# Redesigning a minibinder against a bacterial Fido domain-containing protein

Target sequence: MKIISIVEVEYVAYSLAKELMSWNEPIPDFGSRFPNILESCLAAPFHTFGGKNLYKGLIQRASALFYLMIKNHPFQNGNKRIAMTALFYFLHKNKKWLKVDNQELYNFAKWVAASNPKLKAETLLAIQKFIKTYLVNR

Starting minibinder, 67 residues: METLEELKRRHRERSAELNRRYDELAARIEAAEEAGDEAALRRNAAEIIRVMKLIDQLLDDIDRDEQ

Predicted structure:
């Protein structure tokens, strides 16, 4: 399974966010990121615990990526929009397409951002269901 | 005079070509990252974003033409 690196976020996900999602406010400068938090968000979907993968498949890993990018705030601003384009690119690298209206995905990202962090498991399941609804093969 | 089956085949051929271009560009981005080649990163990132948009357009065409 293909992963997404900090370099790919800088040159692909960030550029997608600027091009598609600079609606009410500009996407922040990439240099304003918190590098350790960003690195953790990108790595965590692939972590093992006790020799087993914590997230077991593309949809679970994509959901974790989206959740963590929104909740852990690796950027000062624009975390929802950058999480959306990181999700797009991660799925596309793994031979899937997420065919959903950008505004609908952004509204869902706002819901995730407002969610209770104590209900993480429930929120992750909702994200997985959302992704399954709009996922297509390439 | 194209039949629905012929149209579906044409769409699948377009999809296969765009997927091939995507995979090629993704490999170039990985190689440019390994080499520290920022100019290649910029070029290949711009290209893969364009391919992603072309695939989105193809999916719209499929929804319109085959549905």
């Amino acid at each position: 399974m293909k992963i997404i690196s900090i370099v790919e976020v800088e040159y692909v996900a960030y550029s997608l966010a600027k091009e598609l999602m600079s609606w009410n406010e500009p996407i922040p400068d990439f240099g304003s990121r918190f590098p350790n938090i960003l690195e953790s968000c990108l790595a965590a979907p692939f972590h093992t615990f006790g020799g087993k993968n914590l997230y077991k498949g593309l949809i679970q890993r994509a959901s974790a990526l989206f959740y963590l990018m929104i909740k852990n705030h690796p950027f000062q601003n624009g975390n929802k929009r950058i999480a959306m384009t990181a999700l797009f690119y991660f799925l596309h690298k793994n031979k899937k397409w997420l065919k959903v209206d950008n505004q609908e995905l952004y509204n869902f990202a706002k819901w995730v951002a407002a969610s209770n962090p104590k209900l993480k498991a429930e929120t992750l399941l909702a994200i997985q269901k959302f992704i399954k609804t709009y996922l297509v093969n390439r | 005079m194209e039949t629905l089956e012929e149209l579906k085949r044409r769409h699948r051929e377009r999809s296969a070509e765009l997927n091939r271009r995507y995979d090629e560009l993704a490999a170039r981005i990985e190689a440019a990252e390994e080499a520290g080649d920022e100019a290649a990163l910029r070029r290949n990132a711009a290209e893969i974003i364009r391919v992603m948009k072309l695939i989105d357009q193809l999916l719209d065409d499929i929804d319109r033409d085959e549905q």

The site on this Fido domain-containing protein is largely helical. One stretch presents Val7, Glu8, Tyr11, Val12, Ser15, Leu16 and Glu19, and another Phe88, Tyr89, His92 and Lys93. Strands supply Trp97, Val136 and Asn137, while loops add Ser5, Lys95, Lys99 and Arg138. The binder meets this surface with two helices.

All structures and binding effects here are computed, not observed in experiments. Each step is compared with the template, meaning the best design so far.

## Step 1: I55F

Against the starting template, I55F likely wins on binding. Ile55, on binder helix 2, has no stable target contact, whereas phenylalanine rests against target Arg138. An aromatic ring offers a broad face to arginine's flat guanidinium group, which may explain the gain. Phe55 is carried forward.

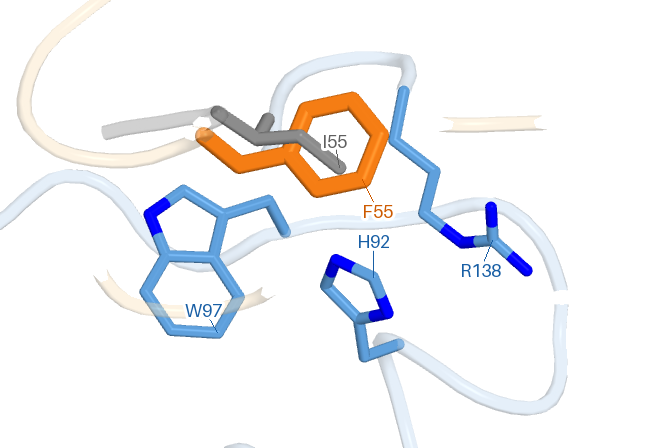
I55F, with the old side chain in gray, the new one in orange, and target His92, Trp97 and Arg138 in blue. These views use one predicted model apiece and draw its polar contacts as dashes; only those that persist from model to model count as bonds in the text.

## Step 2: A26L

Looking at A26L, the predicted binding verdict is favorable. Alanine on helix 1 makes no lasting contact, but leucine reaches target Tyr89 and Lys93. Binder Tyr22 gives up those same partners and binder Asp56 loses its hydrogen bond to target Trp97, so the new hydrophobic packing apparently outweighs the losses. Leu26 joins the template.

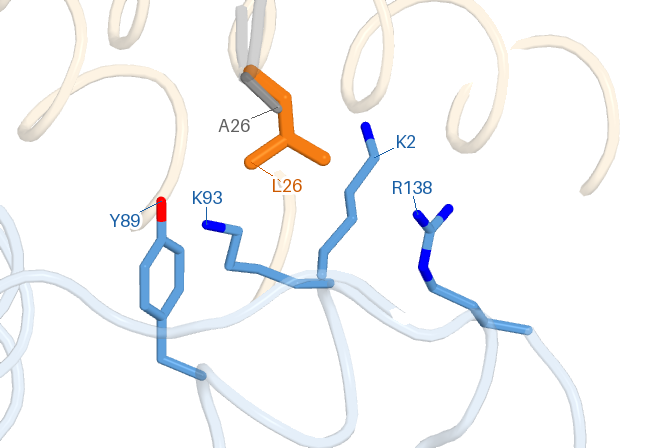
A26L with target Tyr89, Lys93 and Arg138.

## Step 3: M52F and K53R

The model says M52F with K53R weakens the interface. On helix 2, Phe52 keeps methionine's contacts with target Leu16, Phe88, His92 and Trp97 but trades Tyr89 for Leu20. Arg53 preserves lysine's salt bridge to target Glu19. Flexible methionine may fit this aromatic patch better than a rigid ring, though neither substitution is tested alone. Both are dropped.

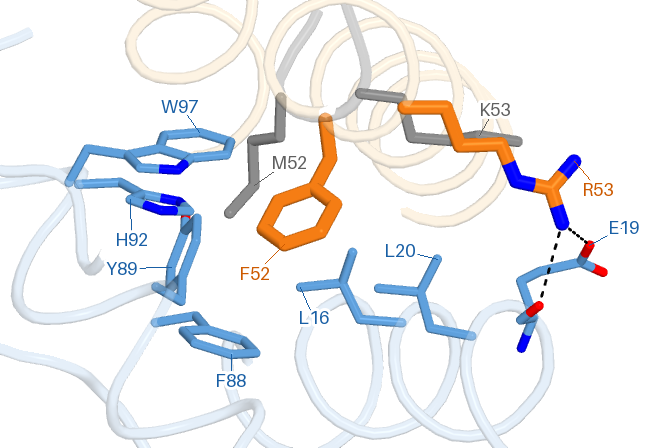
M52F and K53R with target Leu16, Glu19, Leu20, Phe88, Tyr89, His92 and Trp97.

## Step 4: Y22V and L59F

After Y22V and L59F, the binder likely binds as before. Val22 on helix 1 still touches target His92 and Arg138, and Phe59 on helix 2 keeps leucine's target partners, Trp97, Lys99 and Val136. Other nonpolar side chains seem tolerable here, although a gain could be masking a loss. The template is unchanged.

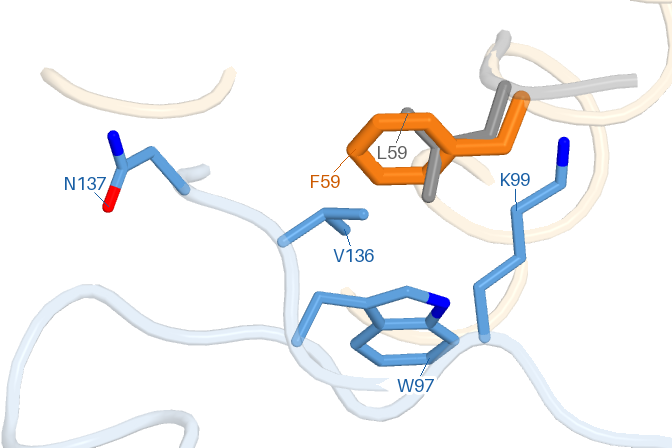
L59F with target Trp97, Lys99, Val136 and Asn137.

## Step 5: L25A

Against the template, L25A likely loses on binding. Neither side chain at this helix 1 position holds a target contact, yet binder Met52 loses touch with target Phe88 and Tyr89. Leucine may brace the interface from within the binder, and it stays.

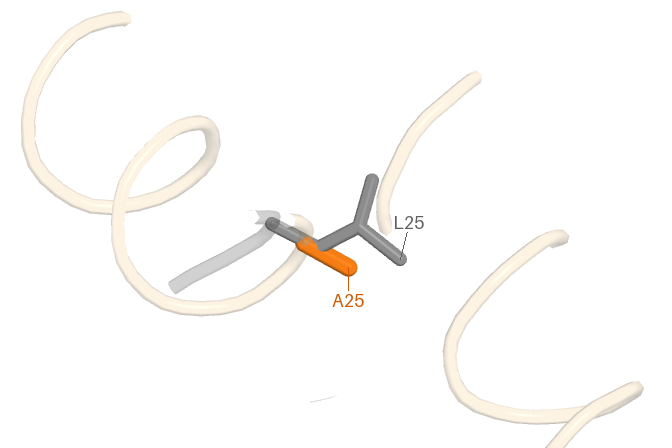
L25A, with no target residue near enough to show.

## Step 6: D60S

For D60S, the computed binding verdict is neutral. Serine forfeits the salt bridge from helix 2 to target Lys99 and makes nothing in its place. The bridge may be dispensable because binder Asp56 also pairs with that lysine. The template keeps Asp60.

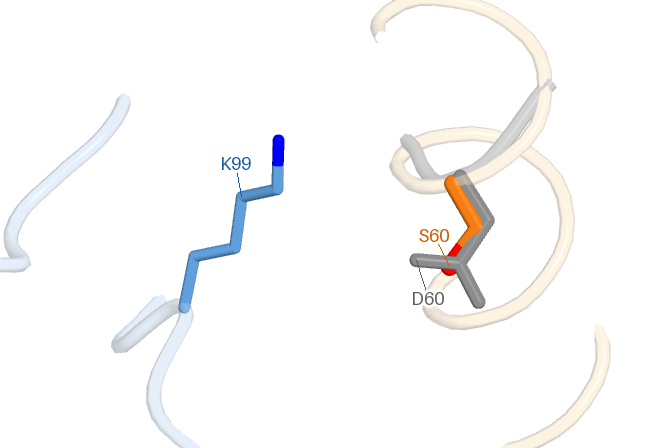
D60S with target Lys99.

## Step 7: D56F

The model says D56F greatly weakens the interface. Asp56 on helix 2 lies against target Trp97 and forms a salt bridge with Lys99. Phenylalanine touches target Phe88 and Trp97, but that bridge disappears, as does the one from binder Asp60. Leaving the lysine without an acidic partner plausibly costs more than the ring earns. Asp56 stays.

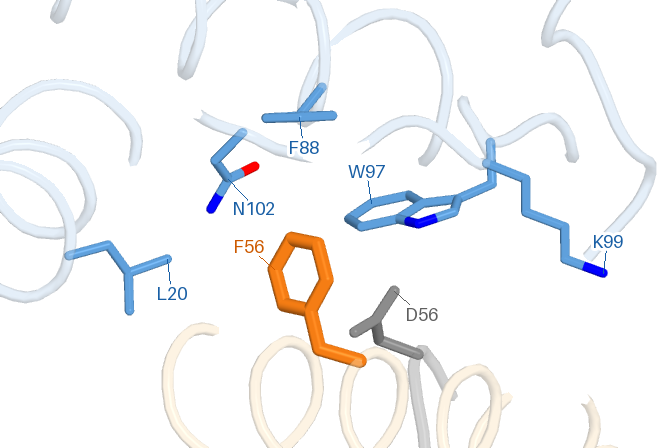
D56F with target Phe88, Trp97 and Lys99.

## Step 8: I49E

After I49E, the binder likely binds far more loosely. Ile49 on helix 2 sits against target Ser15 and Leu16. The variant cannot be placed reliably on the target, so its contacts are unknown, but burying a charge against leucine would be costly. Ile49 is retained.

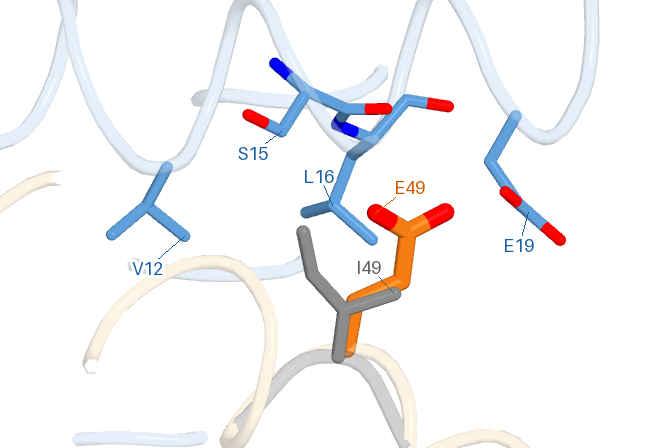
I49E, overlaid on the template's pose, with target Val12, Ser15, Leu16 and Glu19.

## Step 9: I29K and R42H

Against the template, I29K with R42H likely loses heavily on binding. Ile29 on helix 1 only grazes target Glu8 and Tyr89, while Arg42 on helix 2 leans on target Tyr11. No dependable binding arrangement emerges for the variant, so contacts cannot explain the loss or assign it to either substitution. Neither is kept.

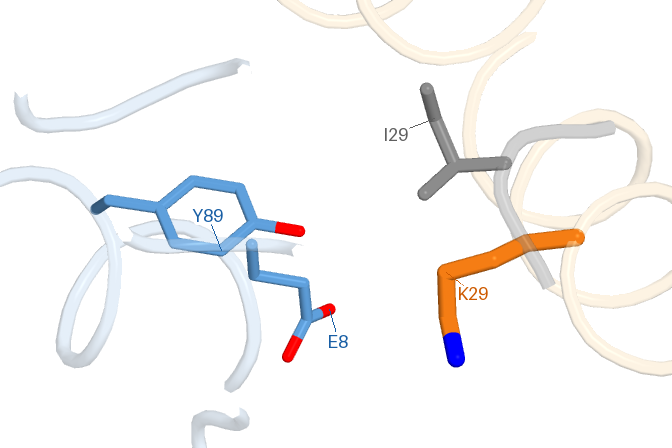
I29K with target Glu8 and Tyr89.

## Step 10: N19S and E38K

Looking at N19S with E38K, the predicted verdict is favorable. Asn19 on helix 1 already hydrogen-bonds to target Arg138, and the smaller serine adds bonding through both residues' backbones. On helix 2, Lys38 loses glutamate's hydrogen bond to target Tyr11 but stays against the ring. A closer fit to the arginine may help, though the credit cannot be divided. Both enter the template.

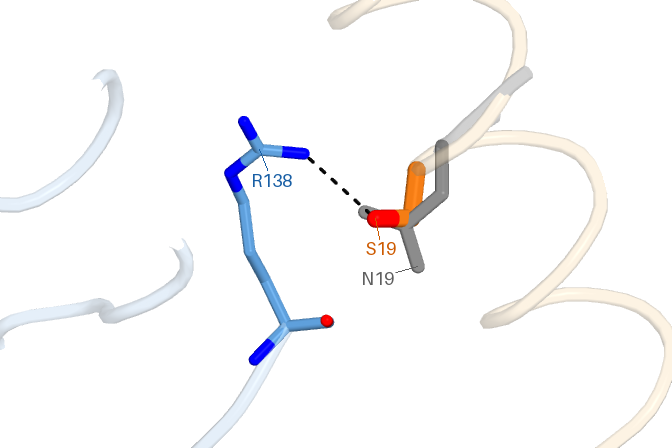
N19S with target Arg138.

## Step 11: K8R

The model says K8R leaves the interface intact. Neither residue at this helix 1 position engages the target, and the charge is conserved, which fits the tie. Lys8 remains.

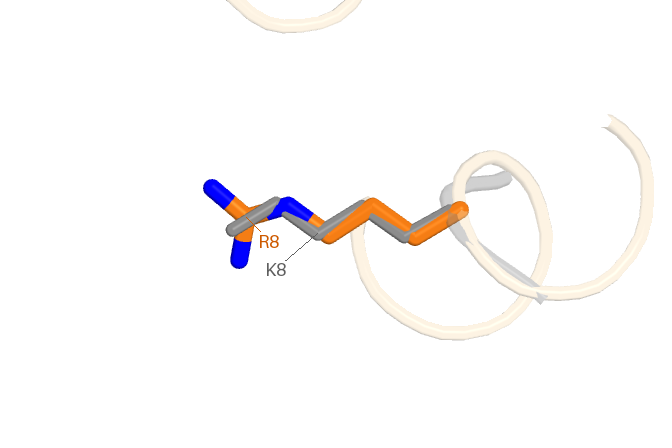
K8R, with no target residue within drawing range.

## Step 12: I29A and L41Q

After I29A and L41Q, the binder likely binds much more loosely. Ala29 on helix 1 loses isoleucine's contact with target Glu8. Gln41 on helix 2 still meets target Val7 and Tyr11, but puts a polar amide where leucine offered hydrocarbon. Either change could erode the hydrophobic packing at this end, and both are discarded.

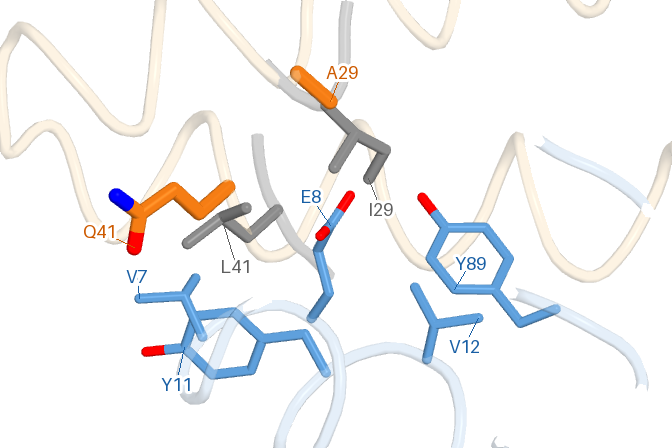
L41Q and I29A with target Val7, Glu8, Tyr11, Val12 and Tyr89.

## Step 13: K38H

Against the template, K38H likely ties on binding. Lysine on helix 2 rests on target Tyr11, which histidine only brushes, suggesting that this particular contact matters little. Lys38 stays.

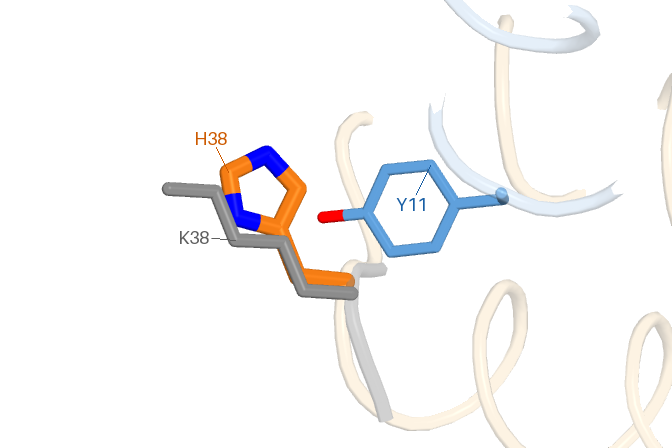
K38H with target Tyr11.

## Step 14: E33M and L41F

For E33M with L41F, the modelled binding verdict is strongly unfavorable. Glu33 on helix 1 hydrogen-bonds to target Ser5 and touches Val7, despite the nearby negative charge of Glu8. Methionine contacts only Glu8. On helix 2, Phe41 adds target Glu8 to leucine's partners, Val7 and Tyr11, while other contacts along the helix shift. The lost hydrogen bond or the extra bulk could be responsible. The template stands.

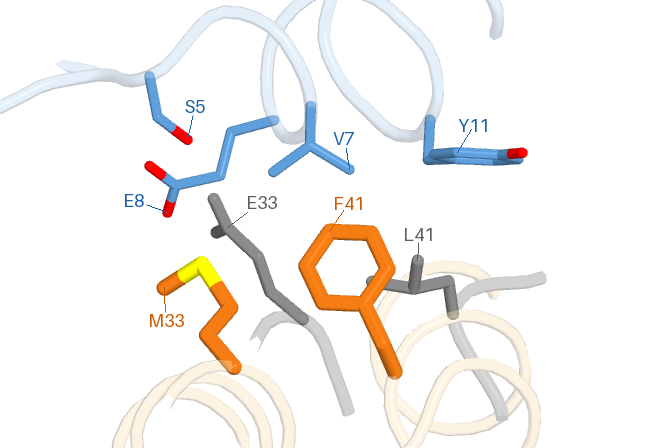
E33M and L41F with target Ser5, Val7, Glu8 and Tyr11.

## Step 15: R12D and S15K

The model says R12D with S15K strengthens the interface. Neither helix 1 position has a lasting target contact beforehand, and Asp12 still has none. The long Lys15 side chain hydrogen-bonds to the backbone of target Asn137, although binder Leu59 loses target Val136. The added reach is a plausible cause, but the charge reversal at position 12 may contribute. Both are carried forward.

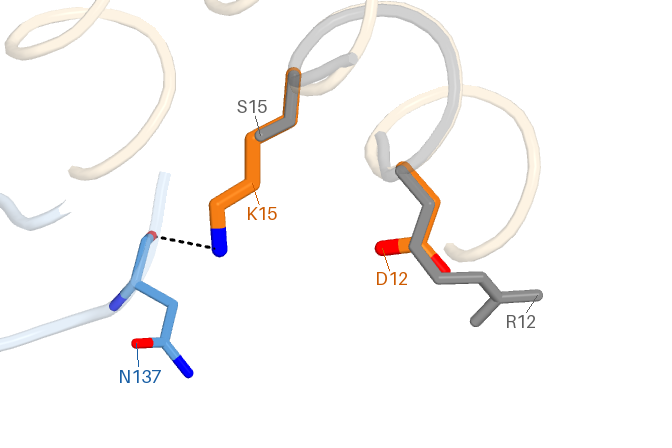
S15K and R12D with target Asn137.

## Step 16: E33L and L59V

After E33L and L59V, the binder likely binds far more loosely. Leu33 on helix 1 touches target Val7 and Glu8 but cannot keep glutamate's hydrogen bond to Ser5. On helix 2, the shorter Val59 retains target Lys99 and loses Trp97. Either loss may outweigh the relief of charge repulsion, and neither substitution is kept.

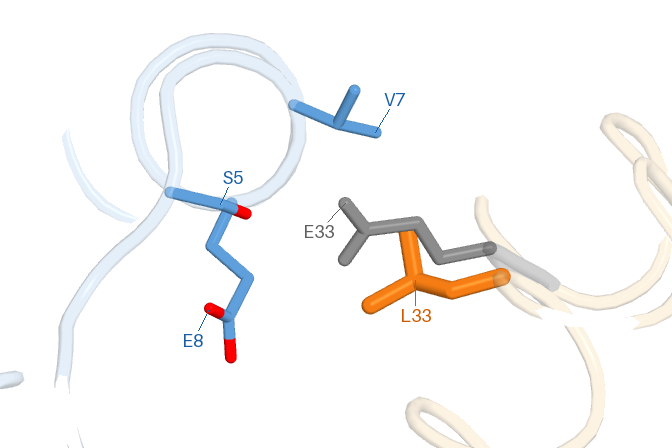
E33L with target Ser5, Val7 and Glu8.

## Step 17: Y22N and L59Y

Against the template, Y22N with L59Y likely loses by a wide margin. Asn22 on helix 1 keeps target His92 and Arg138 but loses Trp97. Tyr59 on helix 2 gains target Val136 and a hydrogen bond to Asn137's backbone, while binder Asp56 and Asp60 lose their bonds to target Trp97 and Lys99, respectively. Since valine and phenylalanine are tolerated at these positions in step 4, added polarity is a likelier cause than size alone. Both substitutions are dropped.

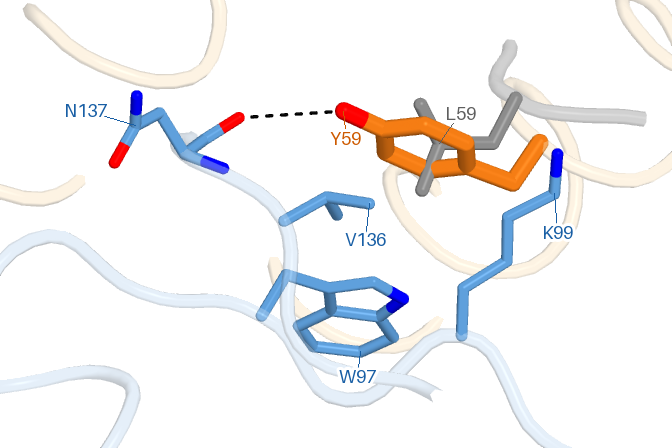
L59Y with target Trp97, Lys99, Val136 and Asn137.

## What the predictions favor

The best design comes from step 15. It carries R12D, S15K, N19S, A26L, E38K and I55F, has a confidently modelled interface, and is predicted to bind far better than the start.

Final sequence: METLEELKRRHDERKAELSRRYDELLARIEAAEEAGDKAALRRNAAEIIRVMKLFDQLLDDIDRDEQ

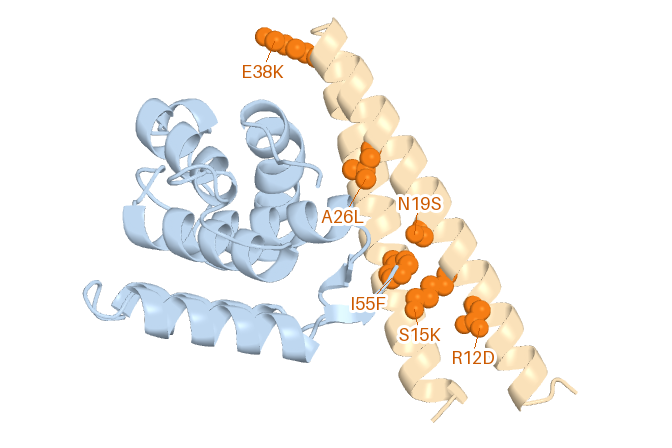
The final complex, with the target in pale blue, the binder in pale orange and the substituted side chains as orange spheres.

The predictions favor hydrophobic side chains large enough to reach the target. The clearest cases are binder Leu26, against target Tyr89 and Lys93, and binder Phe55, against target Trp97 and Arg138. They also favor keeping binder Ile49 over target Leu16, with binder Leu25 behind the interface. Paired substitutions give less direct support for aliphatic residues at binder positions 29 and 41, methionine at 52, and nonpolar surface at 22 and 59.

Around that packing, they favor well-placed polar groups: binder Asp56 near target Trp97 and Lys99 and, on paired evidence, binder Glu33, Ser19 and Lys15 bonding to target Ser5, Arg138 and Asn137, respectively. Binder positions 8, 38 and 60 tolerate the changes tried. The predictions argue against a negative charge at 49, an aromatic ring at 56 and trimming 25 to alanine, and more tentatively against a hydrophobic replacement at 33.